Designing an antibody Fv against a bacterial NADH dehydrogenase

The target is a bacterial NADH dehydrogenase, possibly a single domain of it: MKKLYVCLGSACHLKGAEKIAKIFEEMIETHGLKDKIILKGSFCLGPCLEAVVIKFEDRIIKNVTPENAKEVFEKEILPLLED

The starting antibody Fv is: VH: EVQLVESGGGLVQPGGSLRLSCAASGFTFSEASMNWVRQAPGKGLEWVGEIKMKALGYTTHYAESVKGRFTISRDDSKNSLYLQMNSLKTEDTAVYYCARKALVEDDGEYIEDGLDPWGQGTTVTVSS VL: DIVMTQTPLSLSVTPGQPASISCKSSQSLVDSDGKTYLNWVLQKPGQSPQRLIYEASNRDSGVPDRFSGSGSGTDFTLKISRVEAEDVGVYYCMQSQAYYTFGQGTKLEIK

Predicted starting complex, target first:
């Protein structure tokens, strides 16, 4: 399975991370990807930004918010599953 | 010291229900995804399911053999993990372990991987 | 599902002699991040499982250096350089690439 990491850094972005994680799990289910993507947590040692960082297939995607999470999944994650 | 202690096992008839508990201590429970793993008498280990930590939305994931019959839940205010087992079958007879999803270092960060520690187990017997 | 196959299923070893356990996965456990999602777990008689090795070759805290893990891709080996009486138990390989699957276990006994 391919791993989708949500960064859970110690600076106060955890409320956004929980909502983003729920949106990603919904997208995984509705696109029939439960056998292809596993959601995991990552605890970064570096400085936290104002918004959540995610990692997919060695790509780091910054500035993810609950408001843009669906778009990020559709534009940045789904295309990497296509051959 | 990290400890996981399962309870609630017992004898139950096929078709019955049972609720297992796992009491956690020695770590920040809300920051850990948690798992149930079982071991039938004289057999190997079989993963049952996982519930994600709070920050990953508490979503649940199950082995195919238990989907629709078992429900994993947690109460972070009580440092407790639960397994609700319904429609029990004789093949559900096993020792049930709770296990914490571990963190491993990956290039300057910590990622979720593996299971450590494991609890001591609680025995479920499904028999007529 | 990722199938994990262990060989042998049973070992009987004279104290002080080496032991070797093989584990094969039905698909690669090396992900695009370069990490290997293979764990070794020991269940001593009457005890719960305990982690020995993570990421194929990293010993967990408190695990003696006579235990070593190796391999990549689909083929993995756990070696015990000098078996001691306390090493008795069942050894499982476990993949953590896609939730979890376990090998059948290898029972280690002292003769």
């Amino acid at each position: 399975m391919k791993k989708l990491y949500v960064c859970l850094g110690s600076a106060c972005h955890l409320k956004g991370a929980e909502k983003i994680a729920k949106i990603f799990e919904e997208m995984i289910e509705t696109h029939g990807l439960k056998d292809k993507i596993i959601l995991k947590g990552s605890f970064c040692l570096g400085p936290c930004l104002e918004a959540v960082v995610i990692k997919f297939e060695d790509r780091i995607i910054k500035n993810v918010t609950p408001e843009n999470a669906k778009e990020v999944f559709e534009k940045e994650i789904l295309p990497l599953l296509e051959d | 010291e990290v400890q996981l202690v399962e309870s609630g096992g017992g004898l139950v008839q096929p078709g019955g229900s049972l609720r297992l508990s796992c009491a956690a201590s020695g770590f920040t429970f809300s920051e850990a995804s948690m798992n149930w793993v079982r071991q039938a008498p004289g057999k190997g280990l079989e993963w049952v399911g996982e519930i994600k930590m709070k920050a990953l939305g508490y979503t649940t994931h199950y082995a195919e053999s238990v989907k629709g019959r078992f429900t994993i839940s947690r109460d972070d205010s009580k440092n407790s993990l639960y397994l609700q087992m319904n429609s029990l079958k004789t093949e559900d007879t096993a020792v049930y372990y709770c296990a914490r999803k571990a963190l491993v270092e990956d290039d300057g960060e910590y990622i979720e991987d593996g299971l450590d520690p494991w609890g001591q187990g609680t025995t479920v017997t499904v028999s007529s | 599902d990722i199938v994990m196959t262990q060989t042998p299923l049973s070992l009987s070893v004279t104290p002080g002699q080496p032991a070797s356990i093989s584990c094969k996965s039905s698909q690669s456990l090396v992900d695009s991040d370069g990490k290997t999602y293979l764990n070794w777990v020991l269940q001593k008689p009457g005890q719960s499982p305990q982690r020995l090795i993570y990421e194929a070759s990293n010993r967990d805290s408190g695990v003696p250096d006579r235990f070593s893990g190796s391999g990549s891709g689909t083929d993995f080996t756990l070696k015990i350089s000098r078996v001691e009486a306390e090493d008795v138990g069942v050894y499982y390989c476990m993949q953590s690439q896609a939730y979890y699957t376990f090998g059948q276990g290898t029972k280690l006994e002292i003769k």

The site spans target strands, including the stretch from Ile38 to Cys44, nearby loops, and a helix bearing Glu18 and Glu25. Antibody residues carry H: for the heavy chain or L: for the light chain, and unprefixed residues are the target's. Numbering runs sequentially along each chain, without an antibody scheme.

All structures and binding changes here are computed, and none is measured in the lab. Each design makes one replacement in the baseline, the best design so far.

1. How does predicted affinity change with H:p.Ala55Gly, in CDR-H2? It rises, and this design becomes the baseline. Alanine rests against Leu8 and shares a backbone hydrogen bond with Glu18. Glycine keeps only the bond, while L:Gln97 loses a backbone hydrogen bond to Lys3. These contacts do not explain the gain.

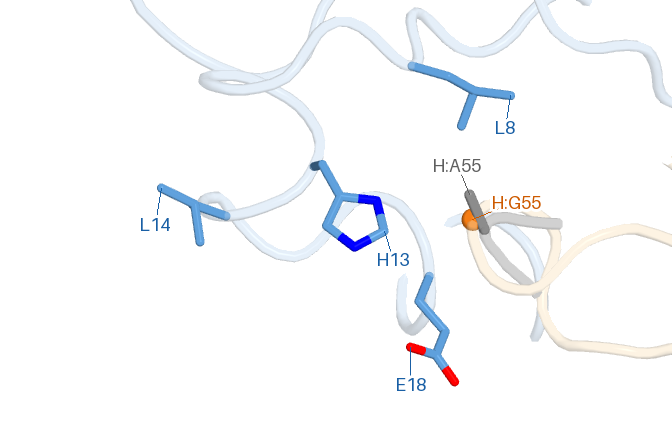
H:p.Ala55Gly near Leu8 and Glu18, with the old side chain in gray, the new in orange and target residues in blue. Throughout, dashed lines are the polar contacts of just the one model drawn; some don't hold up in repeat predictions, and the text doesn't count them.

2. Which is predicted to bind more tightly, the baseline or the CDR-H2 variant H:p.Leu56Tyr? The baseline, by far. Leucine nestles among Leu8, Ala21, Leu39, Lys40 and Gly41, whereas with tyrosine the complex cannot be modelled reliably. This hollow probably suits a branched aliphatic side chain and lacks room for a long aromatic one.

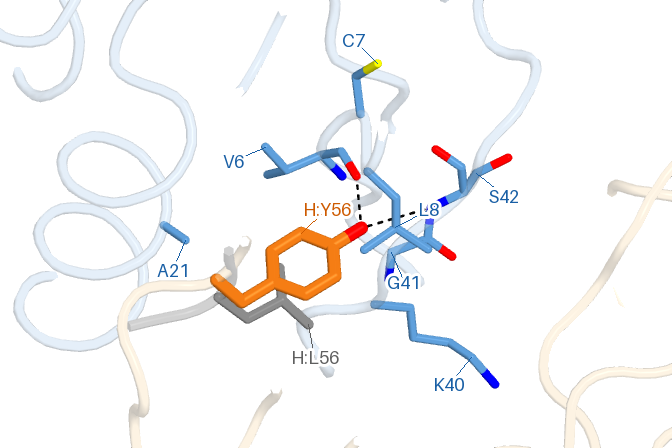
H:p.Leu56Tyr with target Leu8, Ala21, Lys40 and Gly41.

3. Does H:p.Lys101Arg, in CDR-H3, undermine what the baseline does well? Yes, predicted binding suffers badly. The lysine only grazes Lys40, and the arginine design yields no trustworthy placement to inspect. Both side chains are positive, so the larger guanidinium group may be the difficulty.

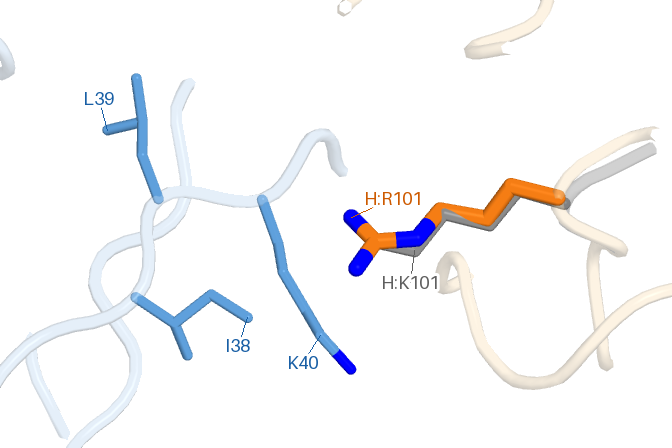
H:p.Lys101Arg with target Ile38, Leu39 and Lys40.

4. Can you order H:p.Lys101Trp without worrying about losing binding? No, binding is expected to drop, though less than with arginine. Tryptophan removes a positive charge beside Lys40, which might seem helpful, but the docking is again uncertain. Both replacements are bulkier than lysine, suggesting that space here is limited.

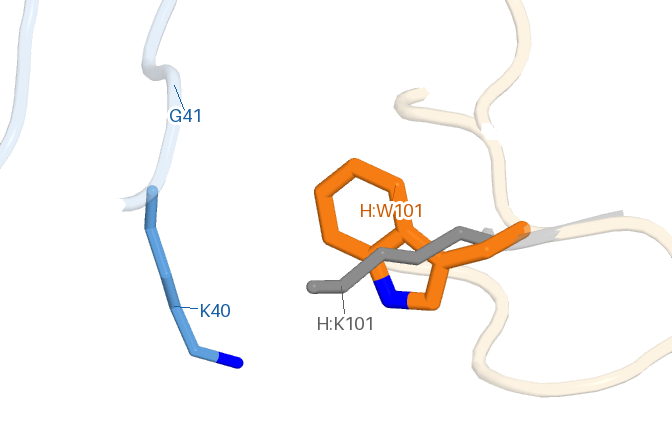
H:p.Lys101Trp with target Lys40 and Gly41.

5. What happens to predicted affinity with H:p.Glu109Phe, in CDR-H3? It rises, and the replacement is carried forward. Glutamate's salt bridge with Lys55 gives way to a ring lying against Cys44, Val53 and Ile60. Covering this nonpolar patch plausibly repays more than an ion pair that competes with water. Elsewhere, H:Glu112 settles against Lys40 and L:Asp33 against the like-charged Glu57, while H:Leu56 leaves Ala21 and H:Thr59 loses its hydrogen bond to Glu25.

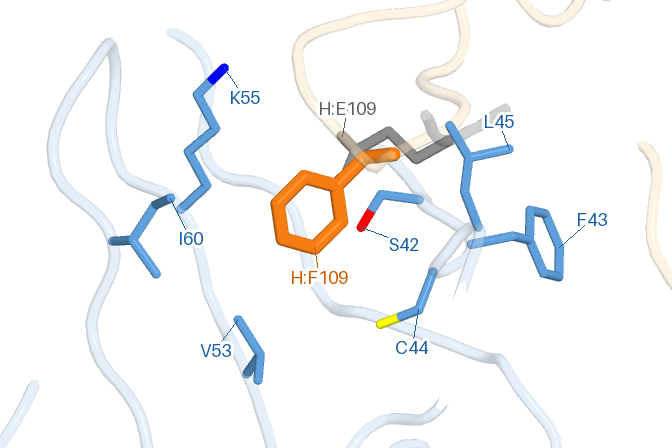
H:p.Glu109Phe with target Cys44, Val53, Lys55 and Ile60.

6. Between the baseline and L:p.Ser96Gly, in CDR-L3, which has the tighter modelled binding? The baseline, by a wide margin. Serine brushes Lys40, and glycine brushes Lys3 and Lys40. L:Tyr37 even gains a hydrogen bond to Tyr5, and the charge clash between L:Asp33 and Glu57 disappears. The contacts leave the loss unexplained, though glycine may loosen the loop.

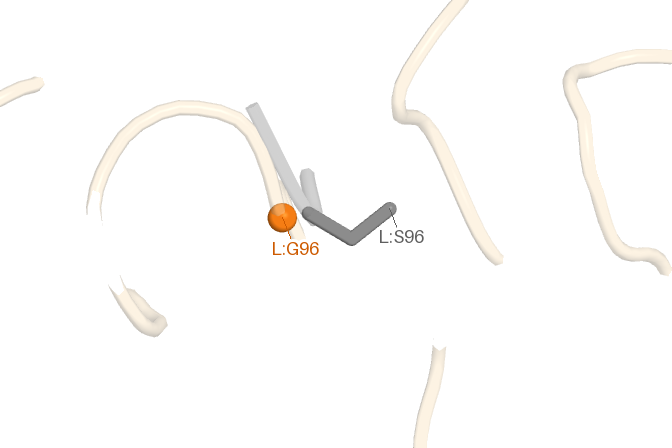
L:p.Ser96Gly, with no target residue near enough to draw.

7. Does L:p.Tyr99Arg, also in CDR-L3, weaken the baseline's predicted hold? Yes, severely. Tyrosine lies against Ile38, while the arginine design has no dependable bound arrangement. A broad ring is probably a better cover for that hydrophobic side chain than a flexible, charged group.

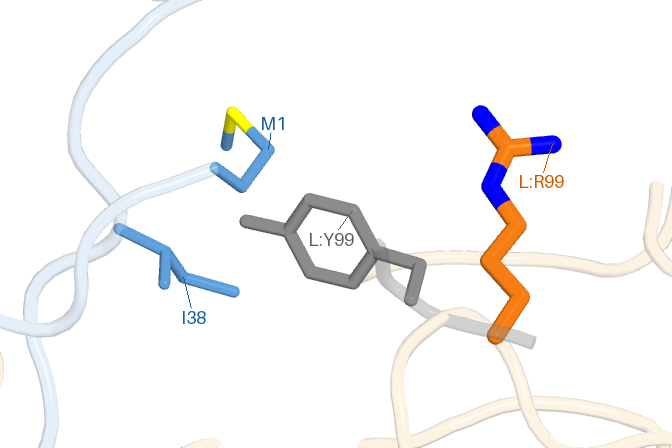
L:p.Tyr99Arg with target Met1 and Ile38.

8. Could you order H:p.Glu112Ala, in CDR-H3, and expect to keep binding? No, predicted binding drops sharply. Glutamate fits against Lys40 and Gly41 and hydrogen-bonds to both, partly through its own backbone. Alanine could in principle retain those backbone bonds, yet its complex cannot be placed with confidence. The side chain's packing and its bond to the Gly41 backbone may anchor this segment.

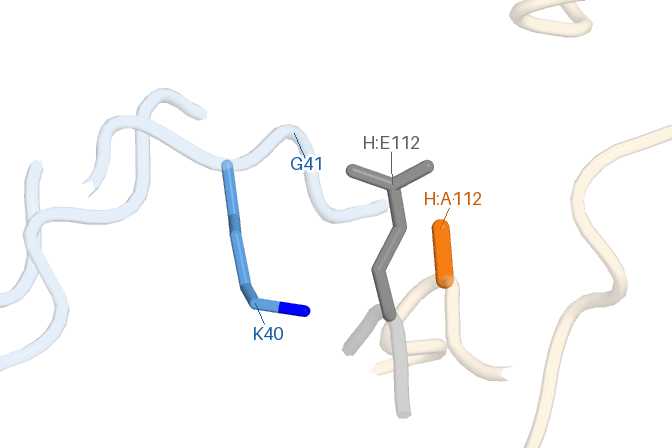
H:p.Glu112Ala with target Lys40 and Gly41.

9. How does predicted affinity respond to H:p.Phe109Thr? It falls steeply, so phenylalanine stays. Threonine reaches Cys44 but neither Val53 nor Ile60. The surrounding shifts seen in design 5 reverse, and H:Gly55 picks up a backbone bond to Glu18, without making up the loss. Together with the glutamate result, this suggests that the patch rewards a large nonpolar side chain.

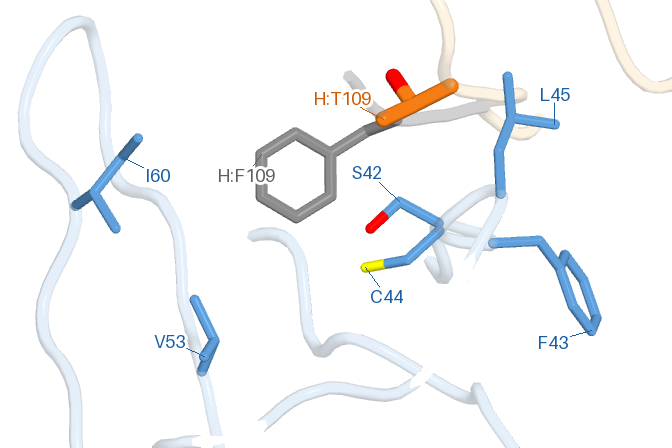
H:p.Phe109Thr with target Cys44, Val53 and Ile60.

10. Which is computed to bind more tightly, the CDR-H3 variant H:p.Ile111Leu or the baseline? The variant, which becomes the new baseline. Isoleucine contacts Tyr5, and leucine keeps that contact while also meeting Lys55. The two are isomers, so shape is the likely reason: branching farther from the backbone may let leucine lean on the lysine's hydrocarbon stem.

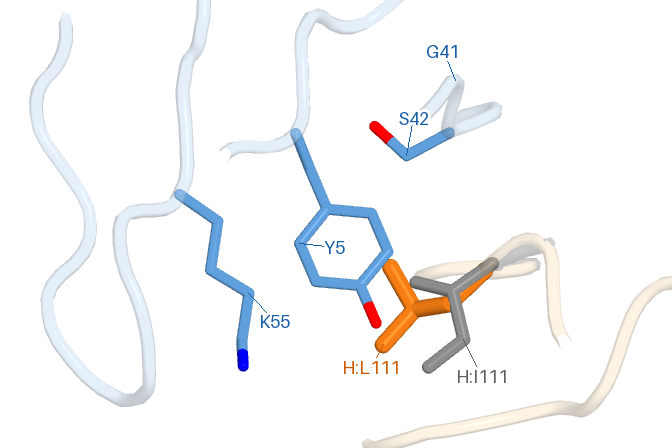
H:p.Ile111Leu with target Tyr5 and Lys55.

11. Does L:p.Gln97Lys, in CDR-L3, undercut the baseline? Yes, predicted binding is far weaker. Glutamine hydrogen-bonds to Lys3 through both backbone and side chain, whereas lysine merely skims Met1. Its positive tip cannot accept a hydrogen bond and probably avoids Lys3. A new salt bridge between L:Asp33 and Lys3 does not compensate.

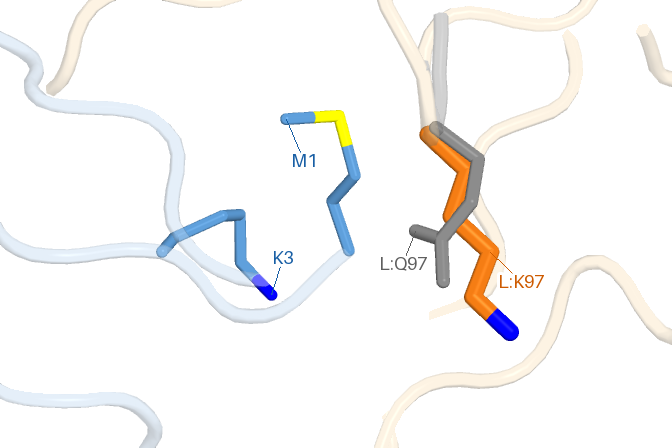
L:p.Gln97Lys with target Met1 and Lys3.

12. Is L:p.Lys35Arg, in CDR-L1, safe to order as far as binding goes? No, a large drop is predicted. Lysine sits near the like-charged Lys55, while arginine makes no lasting contact with the target. L:Gln97 also loses a hydrogen bond to Lys3, so the harm may be indirect.

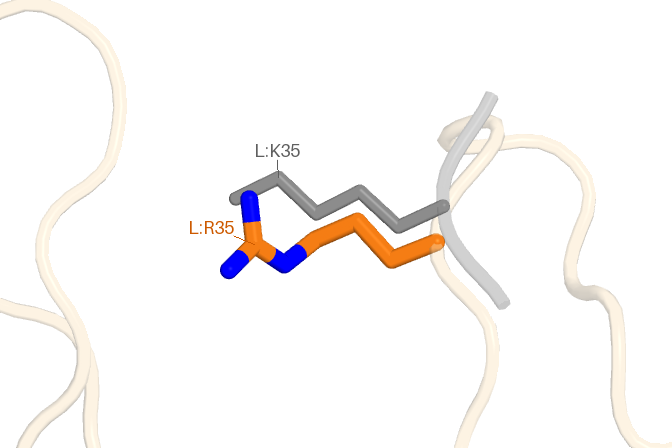
L:p.Lys35Arg, with no target residue within drawing range.

13. What does L:p.Ser96Thr do to predicted affinity? It holds about steady, and the baseline keeps serine. Serine now lightly touches Lys3 and Lys40, and threonine just Lys40. Since threonine is tolerated and glycine is not, a small hydroxyl-bearing side chain may serve mainly to support the loop.

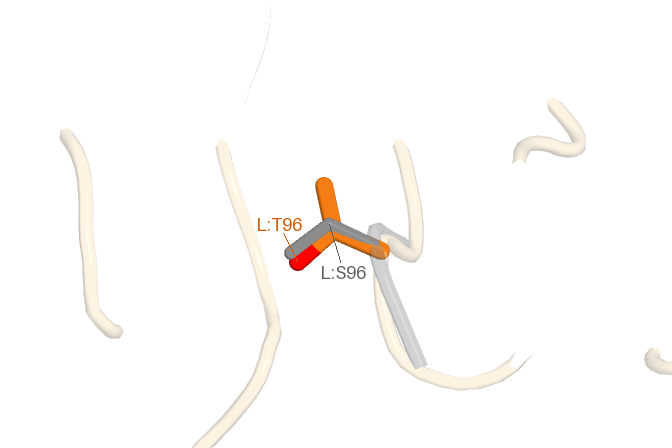
L:p.Ser96Thr, with no target residue close enough to show.

14. Does the baseline or L:p.Asp33Thr, in CDR-L1, bind more tightly in the prediction? The baseline does, by a long way. Aspartate presses against Glu57 despite their shared charge, and threonine contacts Asp58 instead. That removes an apparent repulsion, but neighboring L:Asp31 loses its salt bridge with Lys3, which may cost more.

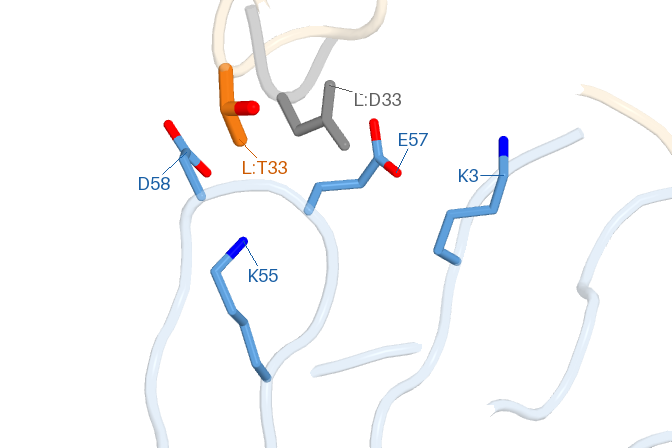
L:p.Asp33Thr with target Lys3, Glu57 and Asp58.

15. Does H:p.Asp106Lys, in CDR-H3, erode the baseline's predicted binding? No, it keeps pace, though it is not carried forward. Aspartate has only a glancing contact with Lys55, lysine finds no consistent partner, and H:Phe109 gains contact with Lys55. Tolerance of a charge reversal suggests that this position contributes little in this baseline.

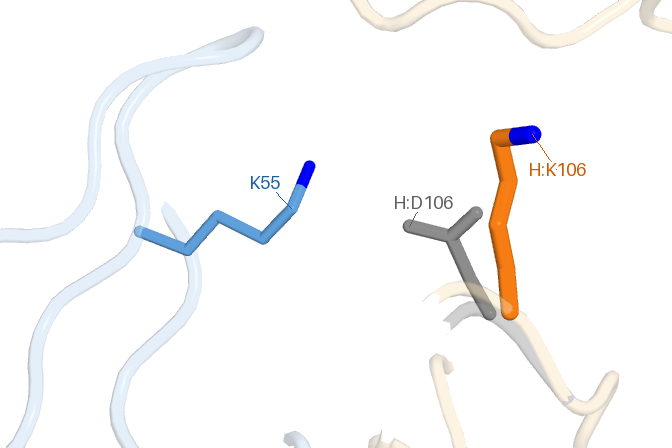
H:p.Asp106Lys with target Lys55.

The best design overall is design 10, which combines H:p.Ala55Gly, H:p.Glu109Phe and H:p.Ile111Leu. It is predicted to bind far better than the starting Fv, and its interface is modelled with confidence.

Its sequence is: VH: EVQLVESGGGLVQPGGSLRLSCAASGFTFSEASMNWVRQAPGKGLEWVGEIKMKGLGYTTHYAESVKGRFTISRDDSKNSLYLQMNSLKTEDTAVYYCARKALVEDDGFYLEDGLDPWGQGTTVTVSS VL: DIVMTQTPLSLSVTPGQPASISCKSSQSLVDSDGKTYLNWVLQKPGQSPQRLIYEASNRDSGVPDRFSGSGSGTDFTLKISRVEAEDVGVYYCMQSQAYYTFGQGTKLEIK

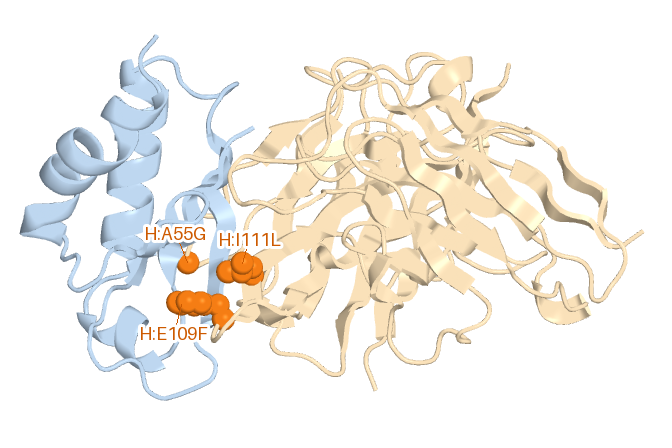
The whole final complex, with the target in pale blue, the binder in pale orange and side chains that differ from the start as orange spheres.

The predictions favor a binder that covers this target's nonpolar surfaces with well-fitted side chains: phenylalanine at H:109 over Cys44, Val53 and Ile60, leucine at H:111 against Tyr5 and Lys55, leucine at H:56 beside Leu8 and Leu39, and tyrosine at L:99 on Ile38. They prefer glycine to alanine at H:55, for no evident reason.

Among polar contacts, they favor keeping H:Glu112 along Lys40 and Gly41, and keeping Lys3 engaged by the amide of L:Gln97 and the carboxylate of L:Asp31. There is some freedom at H:106, which accepts aspartate or lysine, and at L:96, which accepts serine or threonine.

They disfavor extra bulk at H:56 and H:101, small side chains at H:109 and H:112, glycine at L:96, and positive charge at L:97 and L:99. They also favor leaving H:Lys101, L:Asp33 and L:Lys35 in place: each sits near a like charge on the target, yet every replacement tried there lowers predicted binding.